The target here is an endonuclease, or possibly a single domain of one, and the starting binder is a nanobody. Every structure and every verdict on binding below comes out of a computer rather than a laboratory, so whether any of these designs really binds is unknown.

Target sequence: MSETPWWLYLLDCDGRLYTGISTDPQRRYQEHLSGGPKGARFTRAATQVSLLWSAEIGDRSLALRAEHRLRKLPRTRKLAVIEASLDGPAIKTLLSL
Starting nanobody: QVQLVETGGGLVQPGGSLKLSCAASGSSISRYAMGWYRQAPGKQRELVATMTRRGIILSEDSVKGRFTISRDNAKNTVYLQMNSLKPEDTAVYYCNARPPYRPGLQYWGQGTQVTVSS

Predicted starting complex, target first:
């Protein structure tokens, strides 16, 4: 049986991009929206939070590496990933994973 | 909605060049992120390059500096110029269209074979 896969995602927080990983990006997005203790420090001050993009990556170790590499990309590249609607295999190739 | 047909594949020697074309019909390519993927024997289909509607290019590292994706919205056609070809570039090349902000939705062409061999 496969483990529950980890996802890579991007949020918009008042125009700023936040990179995260989760086994359930929609639930994690709702936690960010709530602004409570389960939200990230980055997102708690935001008045608008939107889930812009997510892609299935695989196990947690791979997702952590993907998160690190995506976070380091310039804003213009992150926006291109969202606009092109890249899926898991495509983003993994782009990030050399 | 959109139909994609690739042409321009063939046999070429290492170091050579090819230009692939992807003619689209049924919808304008201006509505999509357009891309090229490839699938080598025994491997999964992998991204080569994609271009957003606004012209921002994402390419895999192994083709940077050698392959150039471009589009001509008036001709409804996407191109892949491939230079300095290597045997490891041998694959079926597929054109791909993805509407923006719709993860998972995508359209594929039938593929064109590129073979790089002495």
């Amino acid at each position: 049986m496969s483990e529950t896969p980890w996802w890579l995602y991007l949020l918009d927080c008042d125009g700023r991009l936040y990179t995260g990983i989760s086994t359930d990006p929609q639930r994690r997005y709702q936690e960010h929206l709530s602004g409570g203790p389960k939200g990230a420090r980055f997102t708690r001050a935001a008045t608008q939070v939107s889930l812009l993009w997510s892609a299935e990556i695989g196990d947690r170790s791979l997702a952590l590496r993907a998160e690190h590499r995506l976070r380091k990309l310039p804003r213009t590249r992150k926006l291109a990933v969202i606009e092109a609607s890249l899926d898991g295999p495509a983003i993994k190739t782009l990030l050399s994973l | 909605q959109v139909q994609l047909v690739e042409t321009g594949g063939g046999l070429v020697q290492p170091g050579g060049s090819l230009k692939l074309s992807c003619a689209a019909s049924g919808s304008s390519i201006s509505r999509y992120a357009m891309g090229w993927y490839r699938q080598a024997p025994g491997k999964q289909r992998e991204l080569v390059a994609t271009m957003t509607r606004r012209g921002i290019i994402l390419s895999e590292d192994s083709v940077k500096g050698r392959f150039t994706i471009s589009r001509d919205n008036a001709k409804n056609t996407v191109y892949l110029q491939m230079n300095s070809l290597k045997p490891e570039d041998t694959a079926v090349y597929y054109c791909n269209a993805r509407p923006p902000y719709r993860p998972g939705l995508q359209y594929w062409g039938q593929g064109t074979q590129v073979t790089v061999s002495s």

Residue numbers simply count along each chain as shown, so they won't match standard antibody numbering schemes.

In the starting model, the nanobody sits on helical stretches of the target and the loop around target Ser85 and Leu86. Much of the contact comes from CDR2. There, Leu58 fills a greasy patch made by target Ala80, Val81 and Leu94 and the side chain of Arg77, while Arg53 and Arg54 form salt bridges with target Glu83. CDR3 reaches the Ser85 loop, and framework residues such as Leu47 and Glu60 rest against target Ala90 and Thr93. This design is the first incumbent, the one each new mutant has to beat.

The first mutant carries p.Arg98Leu in CDR3. Arg98 hydrogen-bonds to the backbone of target Ser85 and forms a salt bridge with target Asp87. Leucine is close to arginine in bulk but has neither charge nor polarity. The edit is predicted to weaken binding by a wide margin, and the incumbent stays. The model can't place Leu98 with confidence, so its new contacts are unknown. A likely factor is that leucine can't replace arginine's polar contacts.

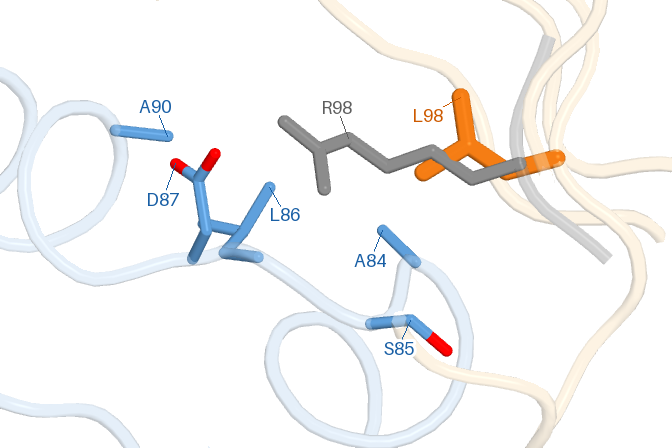
In this close-up of p.Arg98Leu, the old side chain is gray, the new one orange, and target residues Ala84, Ser85, Leu86, Asp87 and Ala90 are blue. Only one of the repeated predictions is pictured each time, with dashes for its possible hydrogen bonds; some don't hold up in repeat predictions, and the text doesn't count them.

Next comes p.Thr52Asn in CDR2. Thr52 is small, with a methyl group and a hydroxyl, and it nestles against target Ala80 and Glu83. Asparagine is a little larger and more polar. The predicted effect is negative, so Thr52 remains. Asn52 gains a hydrogen bond to Glu83 but loses its contact with Ala80. Perhaps the new polar contact doesn't make up for the lost nonpolar one.

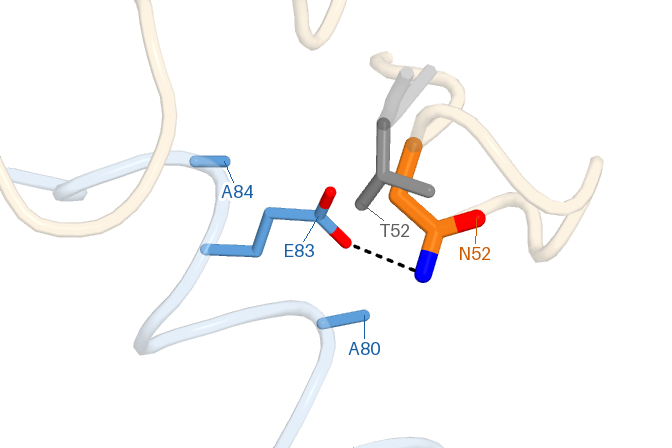
Close-up of p.Thr52Asn beside target residues Ala80, Glu83 and Ala84.

The same position is then trimmed with p.Thr52Ala, which removes the hydroxyl and leaves a single methyl group to face Ala80 and Glu83. This mutant, too, is predicted to weaken binding, and the incumbent holds. The position of Ala52 is uncertain in the model. The simplest inference is that alanine is too small to fill the space threonine occupies.

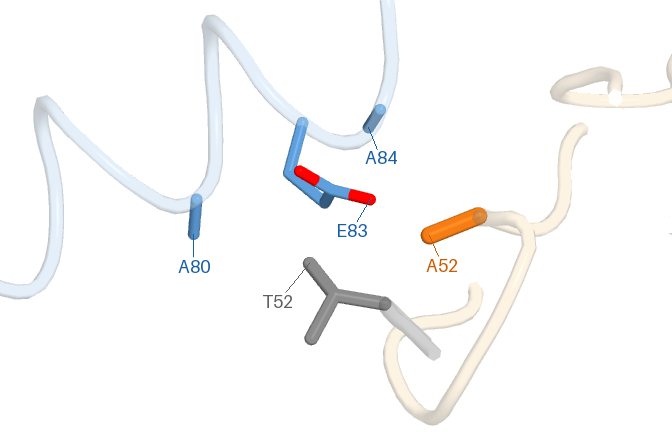
Close-up of p.Thr52Ala beside target residues Ala80, Glu83 and Ala84.

The following edit, p.Leu58Val, shortens the side chain at the center of the CDR2 contact. Leu58 touches target Arg77, Ala80, Val81 and Leu94. Valine is just as greasy but smaller. Binding is predicted to weaken greatly, and Leu58 stays. No reliable placement emerges for Val58, but the loss of bulk probably leaves the patch less well filled.

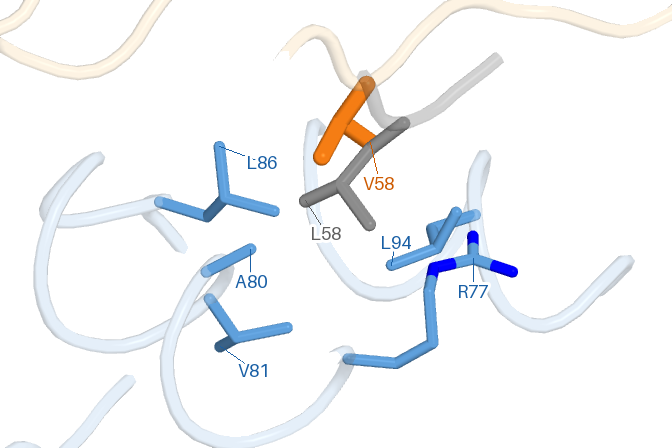
Close-up of p.Leu58Val beside target residues Arg77, Ala80, Val81, Leu86 and Leu94.

Back in CDR3, p.Arg98Lys keeps the positive charge on a differently shaped side chain. As before, the arginine it replaces bonds to the backbone of Ser85 and pairs with Asp87. The predicted effect is neutral, and without a gain the edit isn't carried forward. Lys98 keeps the hydrogen bond to the Ser85 backbone and rests against that residue, but the salt bridge with Asp87 is gone. Elsewhere, Leu58 loses its contact with Arg77. The result suggests that the Asp87 salt bridge contributes little overall.

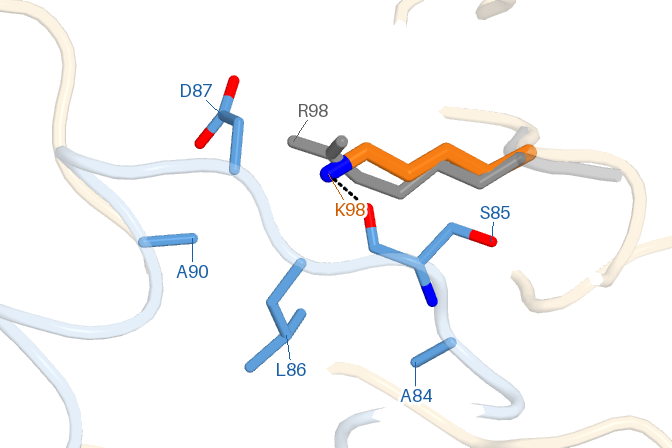
Close-up of p.Arg98Lys beside target residues Ala84, Ser85, Leu86, Asp87 and Ala90.

Nearby, p.Arg102Lys swaps one positive residue for another. Arg102 meets the target through its own backbone, which hydrogen-bonds to Ser85. Here again the prediction shows essentially no change, and the incumbent is kept. Lys102 has only a marginal contact with Ser85. Since the hydrogen bond disappears at no predicted cost, it was probably not doing much.

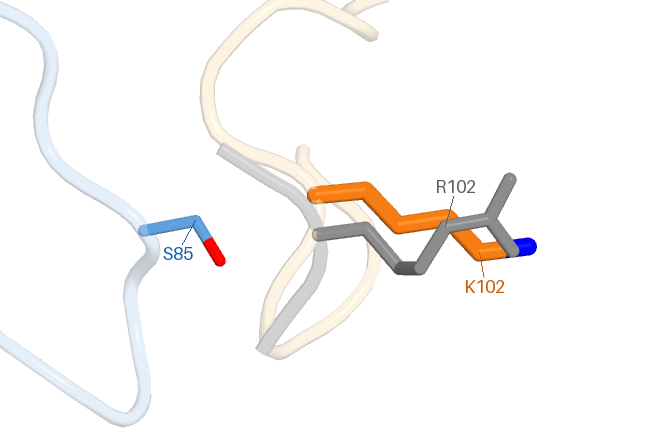
Close-up of p.Arg102Lys beside target residue Ser85.

The next mutant tries a far larger residue in CDR2, p.Thr52Trp. It puts a broad aromatic ring where Thr52 sits against Ala80 and Glu83. The edit is predicted to weaken binding severely, leaving Thr52 in place. The model offers no dependable position for Trp52. Its size is the likely problem, as the space that suits threonine may not admit such a large ring.

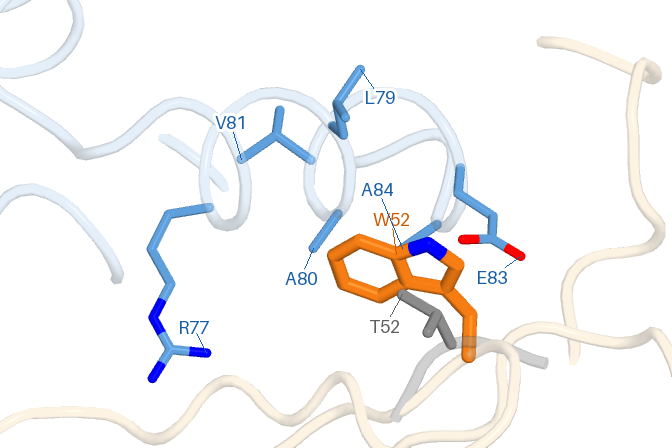
Close-up of p.Thr52Trp, laid onto the earlier design's pose, beside target residues Arg77, Leu79, Ala80, Val81, Glu83 and Ala84.

A smaller ring follows at the same spot with p.Thr52His. Histidine is polar and might in principle interact with Glu83, which Thr52 already touches along with Ala80. Again the predicted effect is strongly negative, and the incumbent survives. His52 can't be placed confidently either. Histidine is still much bulkier than threonine, so crowding is a reasonable guess.

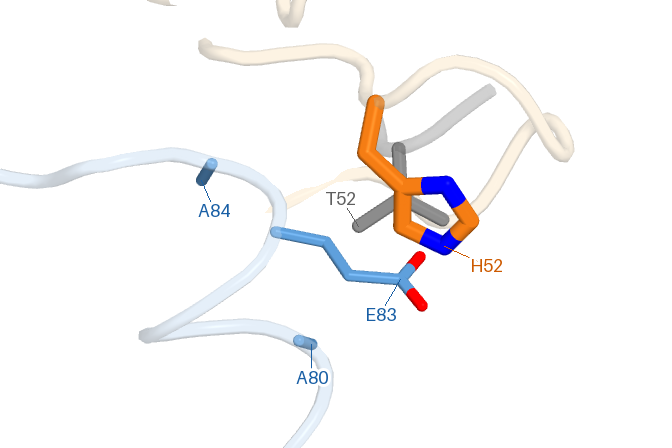
Close-up of p.Thr52His beside target residues Ala80, Glu83 and Ala84.

With p.Ile57Leu, the edit moves to a CDR2 residue whose listed contact comes from its backbone, a hydrogen bond to target Arg77. Leucine has the same number of carbons as isoleucine, arranged differently. The mutant is predicted to bind less well, so Ile57 stays. The model is unsure where Leu57 goes. Because the old contact doesn't involve the side chain, the contacts alone don't explain the loss.

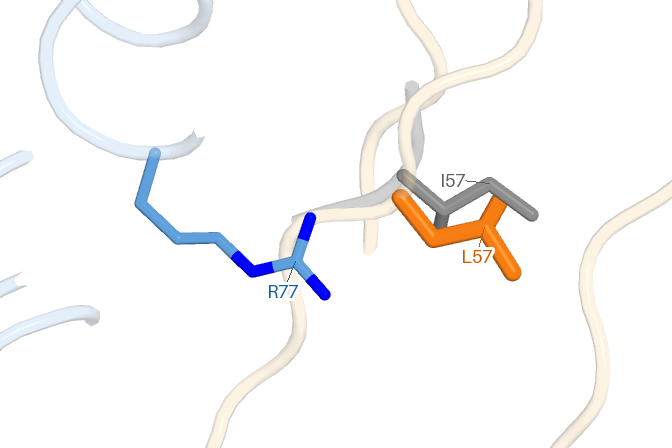
Close-up of p.Ile57Leu beside target residue Arg77.

Attention returns to the greasy patch with p.Leu58Phe, which replaces the leucine touching Arg77, Ala80, Val81 and Leu94 with a larger aromatic residue. Binding is predicted to weaken, and Leu58 is retained. Phe58 has no trustworthy placement. Being greasy doesn't seem to be enough here, and the ring may simply be too big.

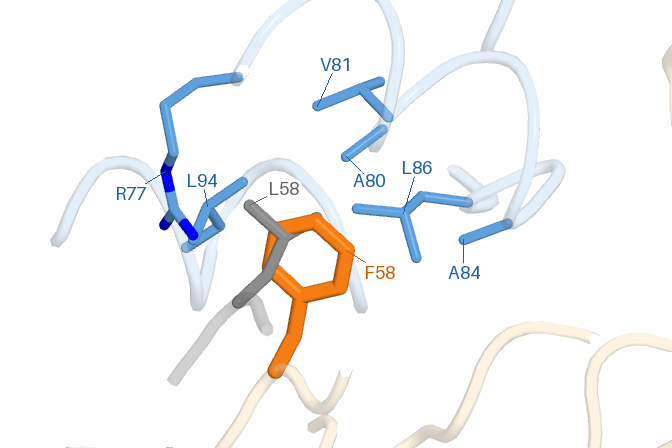
Close-up of p.Leu58Phe beside target residues Arg77, Ala80, Val81, Ala84, Leu86 and Leu94.

The next edit, p.Arg98His, exchanges the long arginine that bonds to the Ser85 backbone and pairs with Asp87 for a shorter, polar ring. This one is predicted to strengthen binding, and His98 is carried forward in a new incumbent. His98 hydrogen-bonds to the backbone of target Ala84 and packs against Ala84 and Ser85. Around it, Ala33 now touches Glu83, and the backbone of Arg53 hydrogen-bonds to Glu83. In exchange, backbone hydrogen bonds from Ile57 to Arg77 and from Tyr101 to Ser85 disappear. A plausible reading is that closer packing on Ala84 outweighs the lost polar contacts.

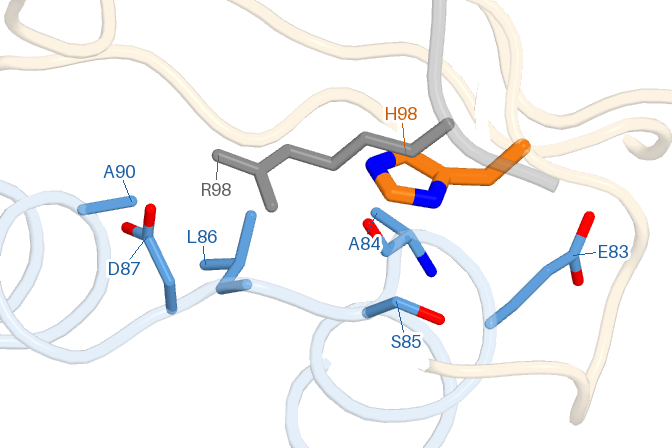
Close-up of p.Arg98His beside target residues Glu83, Ala84, Ser85, Leu86, Asp87 and Ala90.

On this new background, p.Leu58Thr puts a smaller, partly polar side chain against Arg77, Ala80, Val81 and Leu94. The predicted effect is heavily negative, and Leu58 stays. Thr58 is not confidently placed. Threonine brings less greasy surface and a hydroxyl group, a poor match for a mostly nonpolar patch.

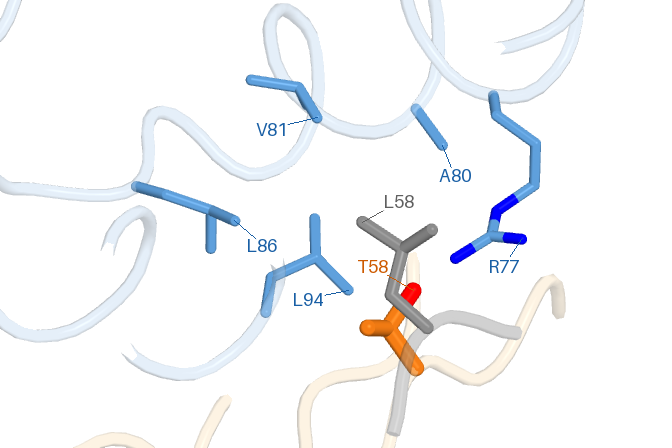
Close-up of p.Leu58Thr beside target residues Arg77, Ala80, Val81, Leu86 and Leu94.

The same leucine then gives way to a large aromatic residue with a hydroxyl group, p.Leu58Tyr. This mutant is predicted to bind far more weakly, and the incumbent is unchanged. Tyr58 lacks a reliable position. As with phenylalanine, its size is a likely obstacle, and its polar end may add to the trouble.

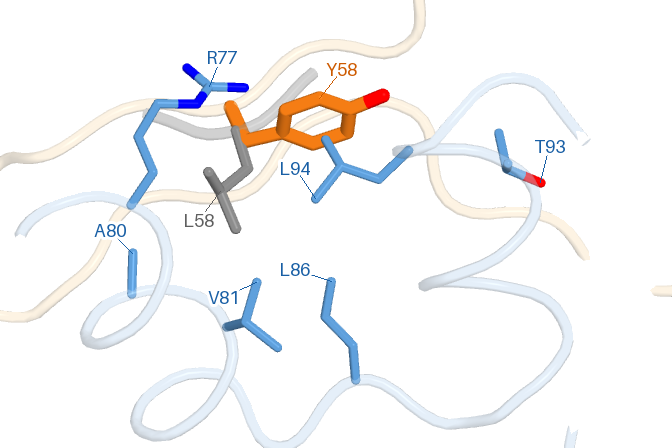
Close-up of p.Leu58Tyr, laid onto the earlier design's pose, beside target residues Arg77, Ala80, Val81, Leu86, Thr93 and Leu94.

In CDR1, p.Ala33Ser adds just a hydroxyl group to a residue that packs on target Glu83 and Ala84 in the incumbent. Small as the edit is, it is predicted to weaken binding greatly, and Ala33 remains. Ser33 still touches Ala84 but not Glu83, while the Ile57 backbone regains its hydrogen bond to Arg77. Placing a polar group beside Ala84 may carry a cost, though these contacts hardly account for so large a drop.

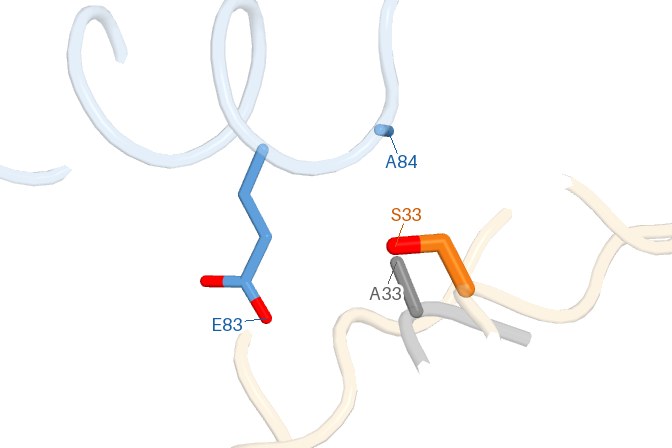
Close-up of p.Ala33Ser beside target residues Glu83 and Ala84.

Then p.Ile56Phe enlarges a CDR2 side chain that packs on target Ala80. The outcome is a large predicted loss of binding, and Ile56 is kept. Phe56 settles into no clear position in the model. The bulk of the ring is again the probable culprit.

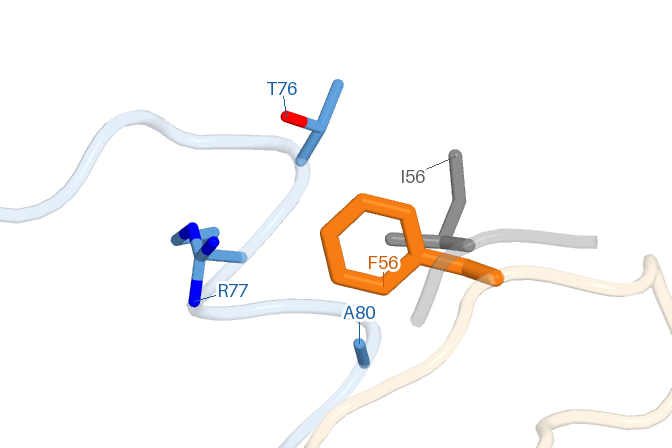
Close-up of p.Ile56Phe beside target residues Thr76, Arg77 and Ala80.

The opposite change in size comes with p.Ile56Val, which trims one carbon from the side chain resting on Ala80. The predicted effect is positive, and Val56 joins His98 in the new incumbent. Val56 still packs on Ala80, and the Ile57 backbone again hydrogen-bonds to Arg77. The slimmer side chain may fit this spot more easily while staying greasy.

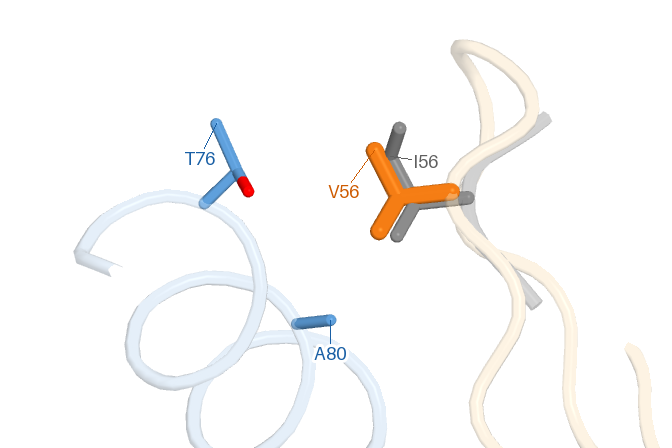
Close-up of p.Ile56Val beside target residues Thr76 and Ala80.

Finally, p.His98Val replaces the ring that hydrogen-bonds to the Ala84 backbone and packs on Ala84 and Ser85 with a compact, nonpolar side chain. It is predicted to strengthen binding further, and Val98 is carried forward. Val98 packs on Ala84 without the old hydrogen bond. Leu47 gains contact with Leu86, and the Gln106 side chain hydrogen-bonds to the backbone of Ser85. Valine's small, greasy surface probably suits Ala84, and the neighboring gains may help.

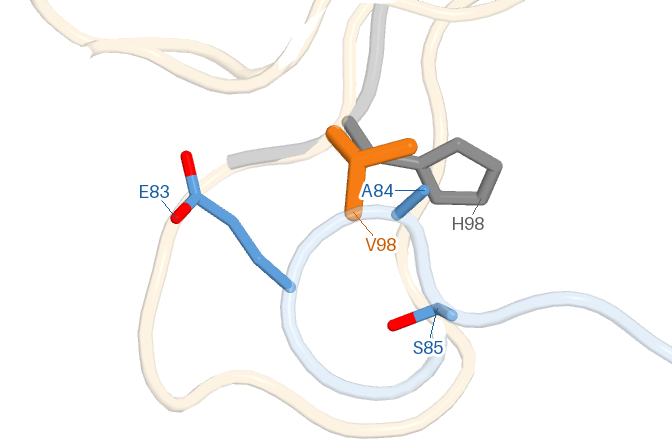
Close-up of p.His98Val beside target residues Glu83, Ala84 and Ser85.

That makes the last mutant the best design overall. It differs from the start by p.Ile56Val/p.Arg98Val, and its predicted binding is much stronger than the starting nanobody's.

Final nanobody: QVQLVETGGGLVQPGGSLKLSCAASGSSISRYAMGWYRQAPGKQRELVATMTRRGVILSEDSVKGRFTISRDNAKNTVYLQMNSLKPEDTAVYYCNAVPPYRPGLQYWGQGTQVTVSS

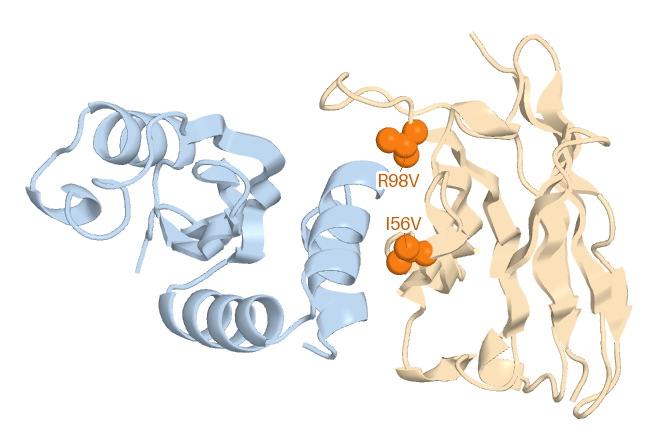
The whole final complex, with the target in pale blue, the nanobody in pale orange, and the side chains that differ from the start, Val56 and Val98, as orange spheres.

What does this target want from a binder? Above all, the predictions favor a side chain of the right size on the greasy patch formed by target Arg77, Ala80, Val81 and Leu94. Leucine at binder position 58 fills that role, and valine, threonine, phenylalanine and tyrosine all do worse. Around target Ala80 and Glu83, they favor compact residues: threonine at 52, where smaller, more polar and bulkier replacements all lose, and valine at 56, where isoleucine is acceptable but phenylalanine is not.

Close to target Ala84, alanine at 33 is preferred over serine, and the best residue found at 98 is valine. Position 98 also carries a warning against simple rules. Leucine fails there in the starting design, while valine succeeds after histidine and Val56 are in place, so "greasy is good" is too broad. The shape of the side chain or the changed surroundings could explain the difference, and no mutant separates the two. The salt bridge to target Asp87 looks dispensable.

Some contacts in the final model were never tested by an edit. Arg53 forms a salt bridge with target Glu83, Asp61 hydrogen-bonds to Ser96, and Leu47 packs on Leu86 and Ala90. They are sensible to keep, but their value is unproven even in the predictions. Position 102 tolerates lysine as well as arginine, and isoleucine is favored over leucine at 57 for reasons the contacts don't reveal. What to avoid is clearer: large rings at 52, 56 and 58, and the assumption that one more hydrogen bond will pay for a poorer fit.